Q: The target is a DUF6265 domain-containing protein from Bacteroidota, possibly just one domain of it: MKKIVLLFAVTLLSHQTFAQLKAAVKDLSFMAGKWTLKHEWGDMEEFWGAPMGDNMASIFRCVKDGKVVFYEFMVIEETDGVPVMKLRHFNKGSIGWEDKDRPYLMPAIKLTKNEVLFESVDKTVRITYRRVSPVKLDCILDEKDKKGVWKKDVFNYSLSK

The starting design is a 91-residue minibinder: MVFWRFKRLAIRLARRLEREAKRRRRDGGGNDADLVRYPLREFRRSYRDLRPEMPEDMTENQLRAFQRFAKDLLKDAFKDADDSEIDEYLR

The predicted pose of the binder on its target:
């Protein structure tokens, strides 16, 4: 009887390791601005509107030699006290990749003063936004491959007018 | 989701193909069809390797949108390539 109770208590303690992140979209205001970068994929522009209550919105485009490579539309919305980035990819012509009711979902799992980490629900993709200075924002894309090895792409954005 | 990894691979392959095509034009030799066919086989192998990892509920519309993305990248890299040839490699 007591040995069984101790085993259950140890099991319960090991399942209580982390609290869910509780944060507000207003805490992501450091991301707001028009961000640009010349990159091997193309010229990139990512515009984040300032928080408007419980949400932020963003338009992204990648352009090579004057032609669109792809667009993204992103919102960050509070869901049960967690900022969740909801992302869609588009081809030239605004032709979407994701189904109309199934955006790509990335809850925030870590937030500091000038940095937020979003992670996909299946835990295979991470996106970090970090305000490095008044005029620099880093976007770090981490992807896990089939062997469980993380691959990184870094986008060192500069603030545009 | 596999879209992030596949997106990255498609763009990097297209940019490599573009650089190879530019090098060939400077050197004045070779066959543009051969420059397209070898990299397209490499792309097709990468696509085939990733396909089992795609979400089970991926719709035909999502697959076609992604195939259009890859096709547009390849056509920008290889302006002389026949549309039907590129479509064959993306099926």
């Amino acid at each position: 009887m007591k040995k069984i109770v101790l085993l259950f208590a140890v099991t319960l303690l090991s399942h209580q390791t982390f609290a869910q992140l509780k944060a507000a979209v207003k805490d992501l205001s450091f991301m707001a601005g028009k961000w640009t970068l010349k990159h091997e994929w193309g010229d990139m522009e990512e515009f984040w509107g300032a928080p408007m209550g419980d949400n932020m919105a963003s338009i992204f485009r990648c352009v090579k030699d004057g032609k669109v490579v792809f667009y993204e539309f992103m919102v960050i919305e509070e869901t049960d006290g967690v900022p969740v980035m909801k992302l869609r990819h588009f081809n030239k012509g605004s032709i979407g990749w994701e189904d109309k009711d199934r955006p790509y979902l990335m809850p925030a799992i870590k937030l500091t003063k000038n940095e937020v980490l979003f992670e996909s629900v299946d835990k295979t993709v991470r996106i970090t936004y970090r305000r490095v200075s008044p005029v620099k924002l880093d976007c770090i894309l981490d992807e896990k491959d089939k062997k469980g090895v993380w691959k990184k792409d870094v986008f060192n954005y500069s603030l545009s007018k | 989701m596999v879209f992030w990894r596949f997106k990255r691979l498609a763009i990097r392959l297209a940019r490599r193909l573009e650089r190879e095509a530019k090098r060939r034009r400077r050197d004045g030799g070779g066959n543009d069809a051969d420059l397209v066919r070898y990299p397209l086989r490499e792309f097709r192998r990468s696509y085939r390797d990733l396909r089992p990892e795609m979400p089970e509920d991926m719709t035909e519309n999502q697959l076609r949108a992604f195939q259009r993305f890859a096709k547009d990248l390849l056509k920008d890299a290889f302006k002389d390539a026949d549309d039907s040839e590129i479509d064959e490699y993306l099926r």

What is the site like?

A: It lies mostly on the target's strands, where Phe70, His89 and Tyr104 sit among acidic residues such as Glu72, Glu143 and Asp153. Loops contribute Trp41 and Trp97. All structures and binding effects here, however believable, are computed rather than measured.

Q: What happens with alanine in place of the binder's Phe69, in helix 3?

A: The starting design cannot be placed reliably on the target, so the phenylalanine's partners are unknown. The mutant is predicted to bind worse. Its placement is also uncertain, leaving no contacts to explain the result.

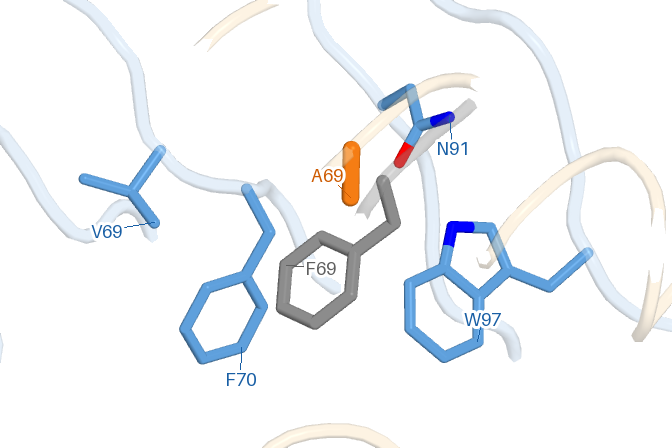
Alanine in place of Phe69, with the old side chain gray, the new one orange, and target residues Val69, Phe70, Asn91 and Trp97 blue. Each close-up shows one of several predicted models, with close polar atoms joined by dashes; the text goes by what most predictions agree on, which may be fewer bonds.

Q: And alanine in place of Tyr89, in helix 4?

A: The tyrosine's partners are likewise unknown. This mutation is predicted to boost binding, and the mutant becomes the running best. The binder now takes a definite position, although Ala89 makes no lasting contact with the target, so the benefit may be indirect.

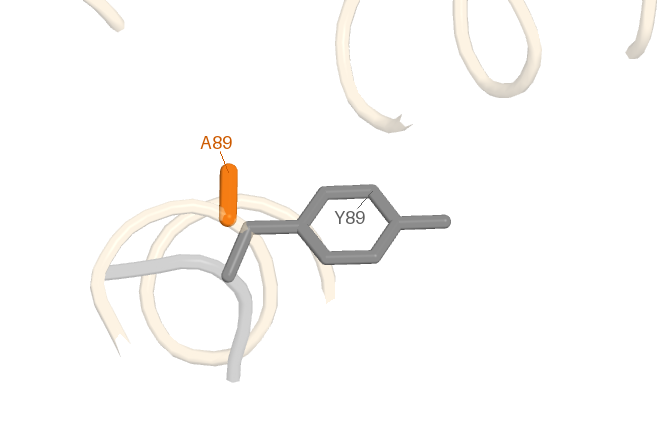
Alanine in place of Tyr89, with the old binder laid onto the new pose and no target residue near enough to draw.

Q: With Ala89 kept, what does methionine in place of Phe69 do?

A: In the running best, the ring rests against the target's Val69, Phe70 and Trp97. The calculation strongly disfavors the mutant, which no longer has a reliable pose. Since alanine also fares worse, this patch probably prefers a broad aromatic ring to a small or flexible side chain.

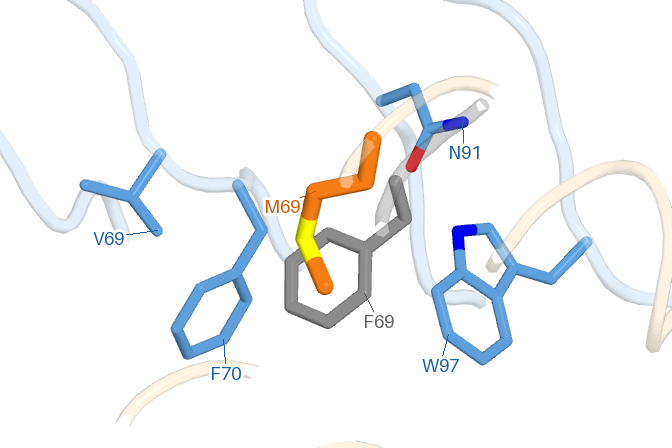
Methionine in place of Phe69, with target residues Val69, Phe70, Asn91 and Trp97.

Q: What about lysine in place of Arg5, in helix 1?

A: The arginine lies against the target's Glu143. The mutant underperforms in silico. Lys5 has a backbone hydrogen bond to Glu143, but the binder's Arg15 leaves the target's Glu40 and Trp41, and its Lys79 loses a salt bridge to the target's Asp65. Keeping the positive charge is apparently not enough.

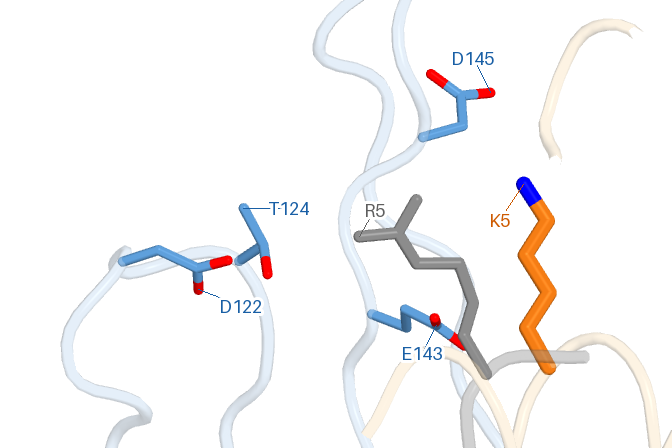
Lysine in place of Arg5, with target residues including Glu143 and Asp145.

Q: How does serine in place of Trp4, next door, fare?

A: The tryptophan touches a largely hydrophobic target patch of Leu87, His89, Val125, Ile127 and Leu141. The mutant is predicted to bind better and becomes the running best. Serine only grazes the target's Glu143, but the binder shifts. Its Met1 leaves the target's Tyr104 for Phe60 and gains backbone hydrogen bonds to Glu46 and Tyr129, while its Lys7 loses the target's Phe70 and Glu72. Removing bulk may let the binder's N-terminus settle more comfortably.

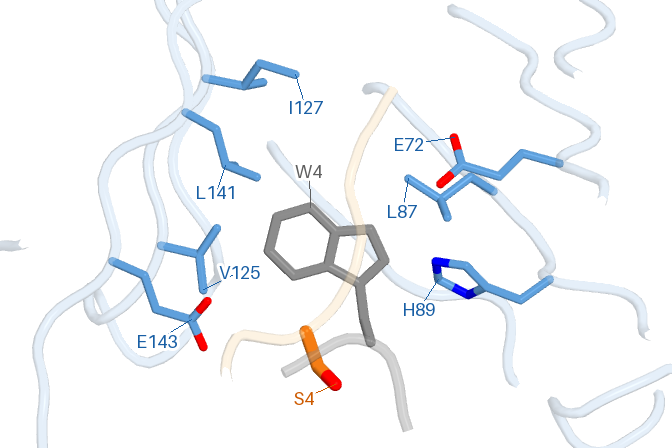
Serine in place of Trp4, with target residues including Leu87, His89, Leu141 and Glu143.

Q: Carrying Ser4 and Ala89 forward, what comes of asparagine in place of the binder's Asp72?

A: This helix 3 aspartate has no consistent target partner. The mutant is inferior by the score. Asparagine finds no partner either, and the binder's Met1 and Val2 lose backbone hydrogen bonds to the target's Glu46, Tyr129 and Glu72. How the effect travels there is unclear.

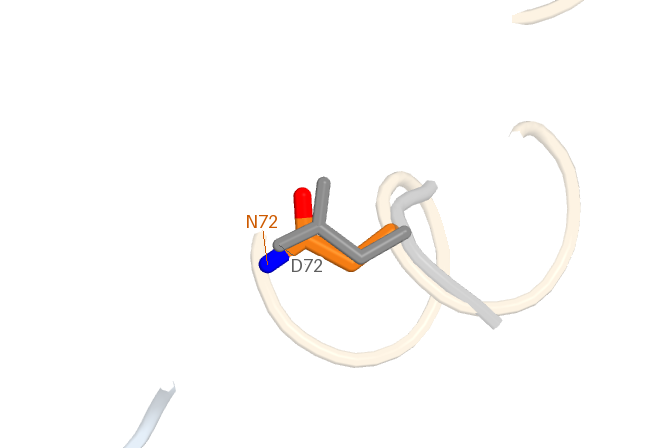
Asparagine in place of Asp72, with no target residue near enough to draw.

Q: And aspartate in place of Glu53, in helix 2?

A: The glutamate just brushes the target's Asp145 and Lys146. The mutation is predicted to diminish binding. Aspartate nevertheless forms a salt bridge with Lys146, and the binder's Met1, Phe3 and Lys7 gain packing, so the contacts do not explain the outcome.

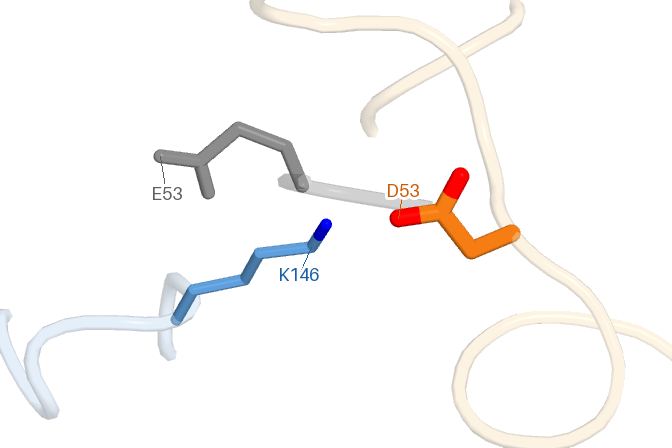
Aspartate in place of Glu53 near the target's Lys146, with the old binder laid onto the new pose.

Q: What does valine in place of Glu18 do?

A: This helix 1 glutamate sits near another negative charge, the target's Asp65. The mutant is predicted to bind far worse. Valine has no stable target contact, and although the binder's Lys7 and Gln62 gain packing, its Met1 and Val2 lose backbone hydrogen bonds. Branched valine suits helices poorly, which may outweigh any relief from repulsion.

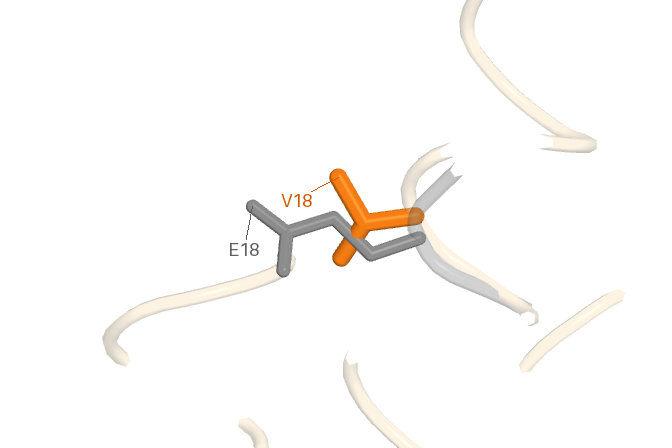
Valine in place of Glu18, with the old binder laid onto the new pose and no target residue within drawing range.

Q: What about glycine in place of Ala65, in helix 3?

A: The alanine leans on the target's Trp97 and has a backbone hydrogen bond to Asn91. The calculation strongly favors this mutant, making it the running best. Glycine has backbone hydrogen bonds to both residues, so losing the methyl group may let the helix approach more closely. The N-terminus also rearranges: Met1 exchanges its earlier hydrogen bonds for one to the target's Glu72, Val2 gives up Glu72 and meets Val125, and Phe3 gains a backbone bond to Glu143.

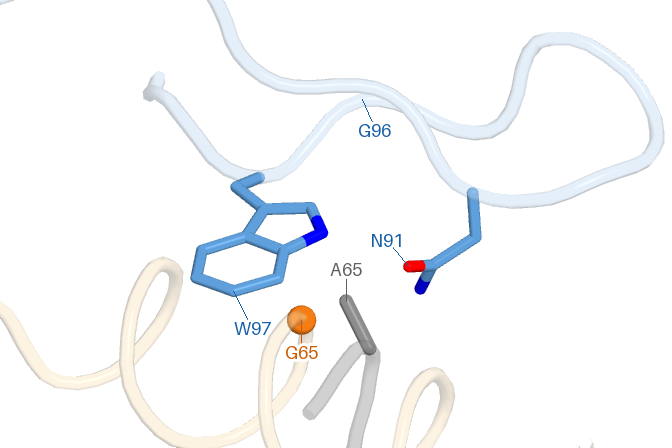
Glycine in place of Ala65, with target residues Asn91, Gly96 and Trp97.

Q: With Gly65 added, how does isoleucine in place of Arg5 compare?

A: Arg5 now lies against the target's Asp145 and has a backbone hydrogen bond to Glu143. The mutant is predicted to bind worse. Isoleucine keeps that bond but touches the target's Glu143 and Lys151 instead of Asp145. A hydrocarbon side chain probably suits these charged surroundings less well.

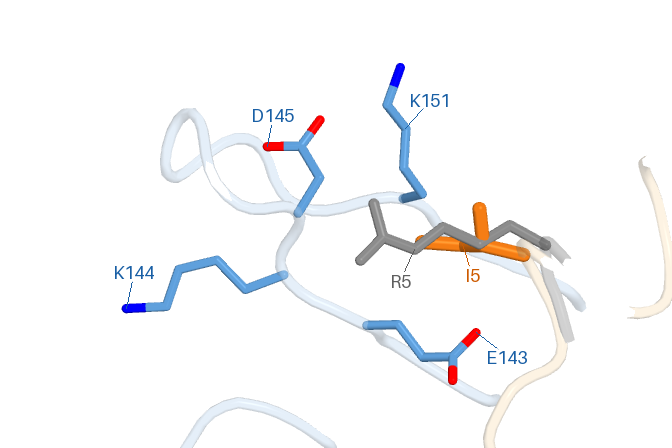
Isoleucine in place of Arg5, with target residues Glu143, Lys144, Asp145 and Lys151.

Q: And phenylalanine in place of Ile11, further along helix 1?

A: The isoleucine sits against the target's Trp41. This mutant underperforms by a wide margin in silico. The ring reaches the target's Val69 as well as Trp41, but the binder's Arg12 and Arg15 lose their bonds to the target's Glu40, and Glu18 nears the like-charged Asp65. The larger side chain may push the helix out of position.

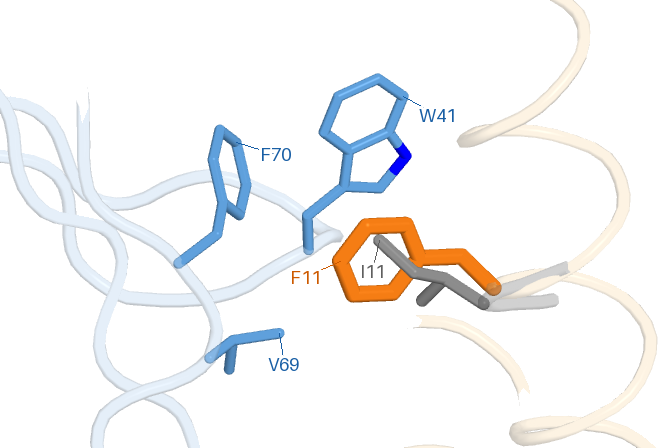
Phenylalanine in place of Ile11, with target residues Trp41, Val69 and Phe70.

Q: What happens with glycine in place of Ser4?

A: Serine now touches the target's Leu141, hydrogen-bonds to Asp153 and has a backbone bond to Glu143. Predicted binding is about the same, so Ser4 stays. Glycine retains only the backbone bond, while the binder's Arg5 gains contact with Glu143. The serine side chain therefore seems dispensable.

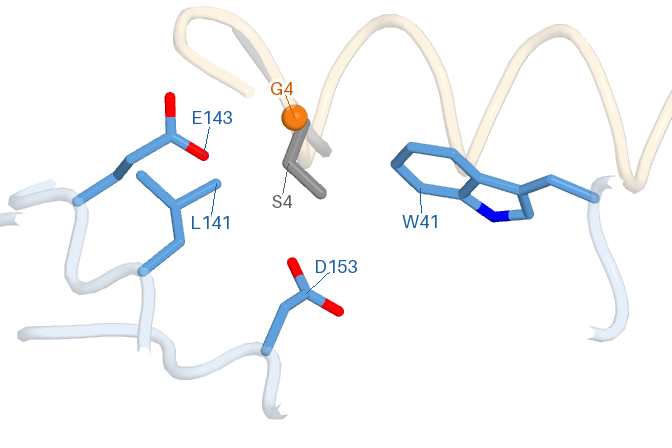
Glycine in place of Ser4, with target residues Trp41, Leu141, Glu143 and Asp153.

Q: And lysine in place of Ser4?

A: Starting from the same serine contacts with Leu141, Glu143 and Asp153, this mutation is disfavored by the calculation. Lysine keeps the backbone bond, forms a salt bridge with Asp153 and also reaches the target's Trp41 and Phe155. Taken with tryptophan, serine and glycine, it suggests that small size matters more here than added contacts.

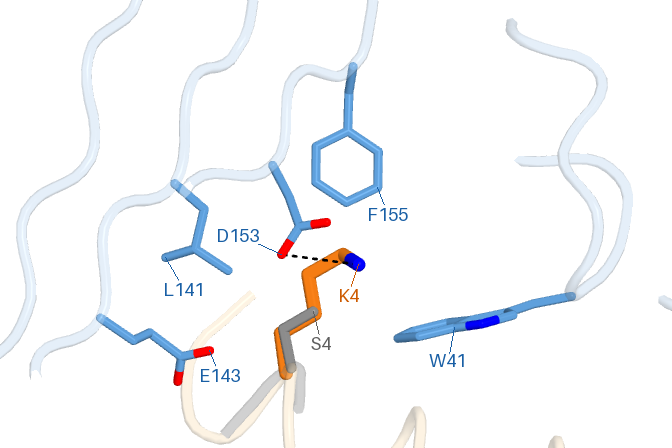
Lysine in place of Ser4, with target residues including Trp41, Asp153 and Phe155.

Q: What does glutamate in place of Arg5 do?

A: It reverses the charge of the residue that meets the target's Glu143 and Asp145. By the score, the mutant is inferior. Glutamate pairs with the target's Lys151 but loses both earlier contacts. As lysine and isoleucine also fall short, these acidic neighbors probably favor arginine's shape and charge together.

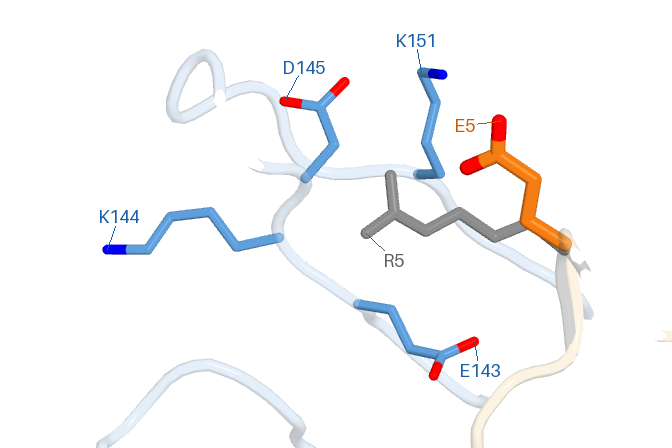
Glutamate in place of Arg5, with target residues Glu143, Lys144, Asp145 and Lys151.

Q: How about tyrosine in place of Arg15, in helix 1?

A: The arginine hydrogen-bonds to the target's backbone at Glu40 and Trp41, and lies against Trp41 and the like-charged Lys64. The mutation is predicted to diminish binding. Tyrosine preserves the packing and the bond to Trp41 but loses Glu40. Its hydroxyl probably cannot bridge the loop as arginine's forked tip does.

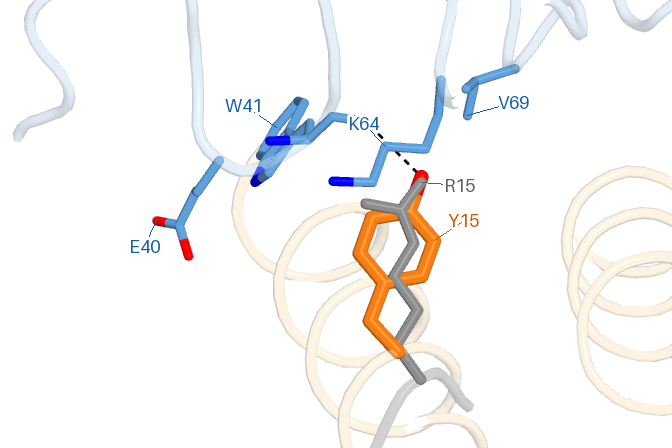
Tyrosine in place of Arg15, with target residues Glu40, Trp41, Lys64 and Val69.

Q: What comes of asparagine in place of Asp76, in helix 3?

A: The aspartate only skims the target's Lys67. The mutant performs about equally in silico and is not kept. Asparagine skims Lys67 too, suggesting that the charge contributes little. Elsewhere, the binder's Ser4 slips off the target's Leu141.

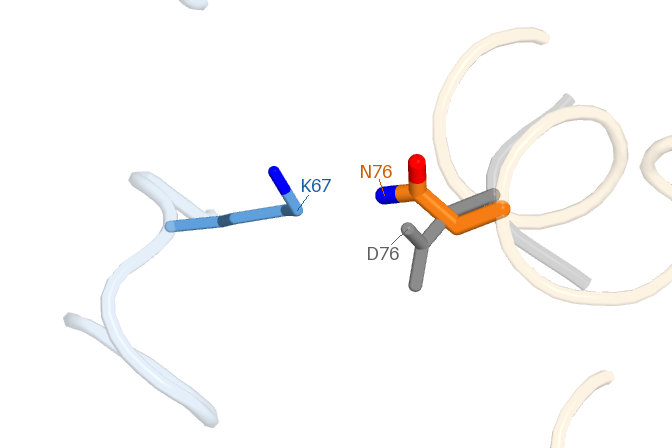
Asparagine in place of Asp76, with the target's Lys67.

Q: And glutamine in place of Arg68, in the same helix?

A: The arginine rests on the target's Asn91 and Ile95. The calculation has no clear preference, so the running best stands. Glutamine makes only faint contact with Asn91, which suggests that the arginine's packing adds little.

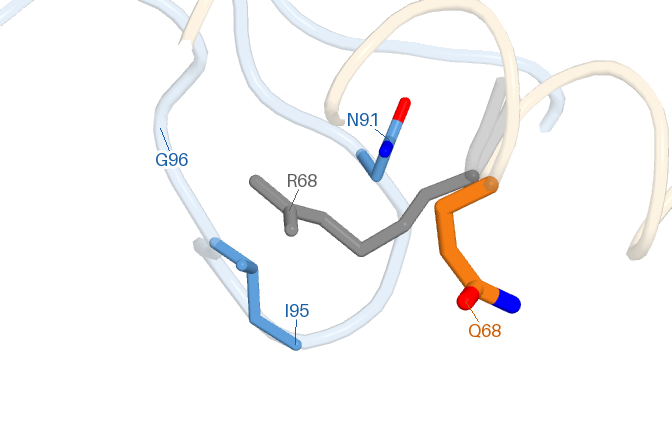
Glutamine in place of Arg68, with target residues Asn91, Ile95 and Gly96.

Q: Which design is best overall?

A: It has serine in place of Trp4, glycine in place of Ala65 and alanine in place of Tyr89. It is predicted to bind far better than the start, with a confidently modelled interface. Its sequence is: MVFSRFKRLAIRLARRLEREAKRRRRDGGGNDADLVRYPLREFRRSYRDLRPEMPEDMTENQLRGFQRFAKDLLKDAFKDADDSEIDEALR

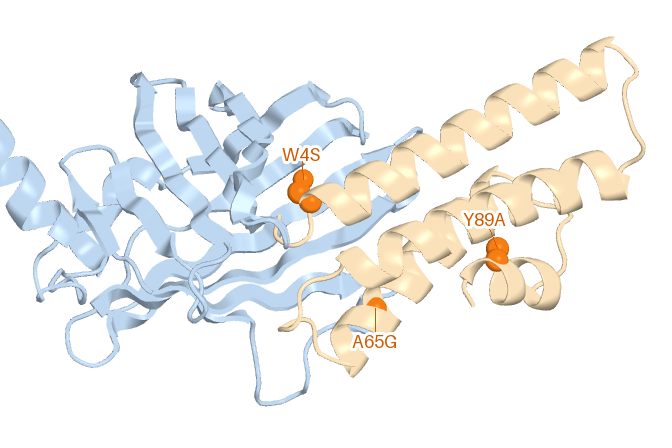
The final complex, with the target pale blue, the binder pale orange, and side chains that differ from the start as orange spheres.

Q: So what does this target want from a binder?

A: The predictions favor an N-terminus held by backbone hydrogen bonds to the target's Glu72, His89 and Glu143. The binder's hydrophobic Met1, Val2 and Phe3 supply packing there, though no mutant tests them directly. Position 4 does best small, as serine or glycine, and position 5 as arginine.

Along helix 1, they favor Ile11 against the target's Trp41 and Arg15 bridging that loop's backbone. The binder's Lys7, Arg8 and Arg12 add modelled salt bridges to the target's Glu72, Asp153 and Glu40, respectively. On helix 3, they favor glycine at 65 and phenylalanine at 69, which join Gln62 and Phe66 around the target's Trp97. Positions 68 and 76 tolerate the neutral amides tried.

The predictions argue against bulk at 4 or a ring at 11, removing the ring at 69, and replacing Arg5 or Arg15. They also disfavor valine at 18, aspartate at 53, asparagine at 72 and tyrosine at 89, even though these positions lie outside the main interface.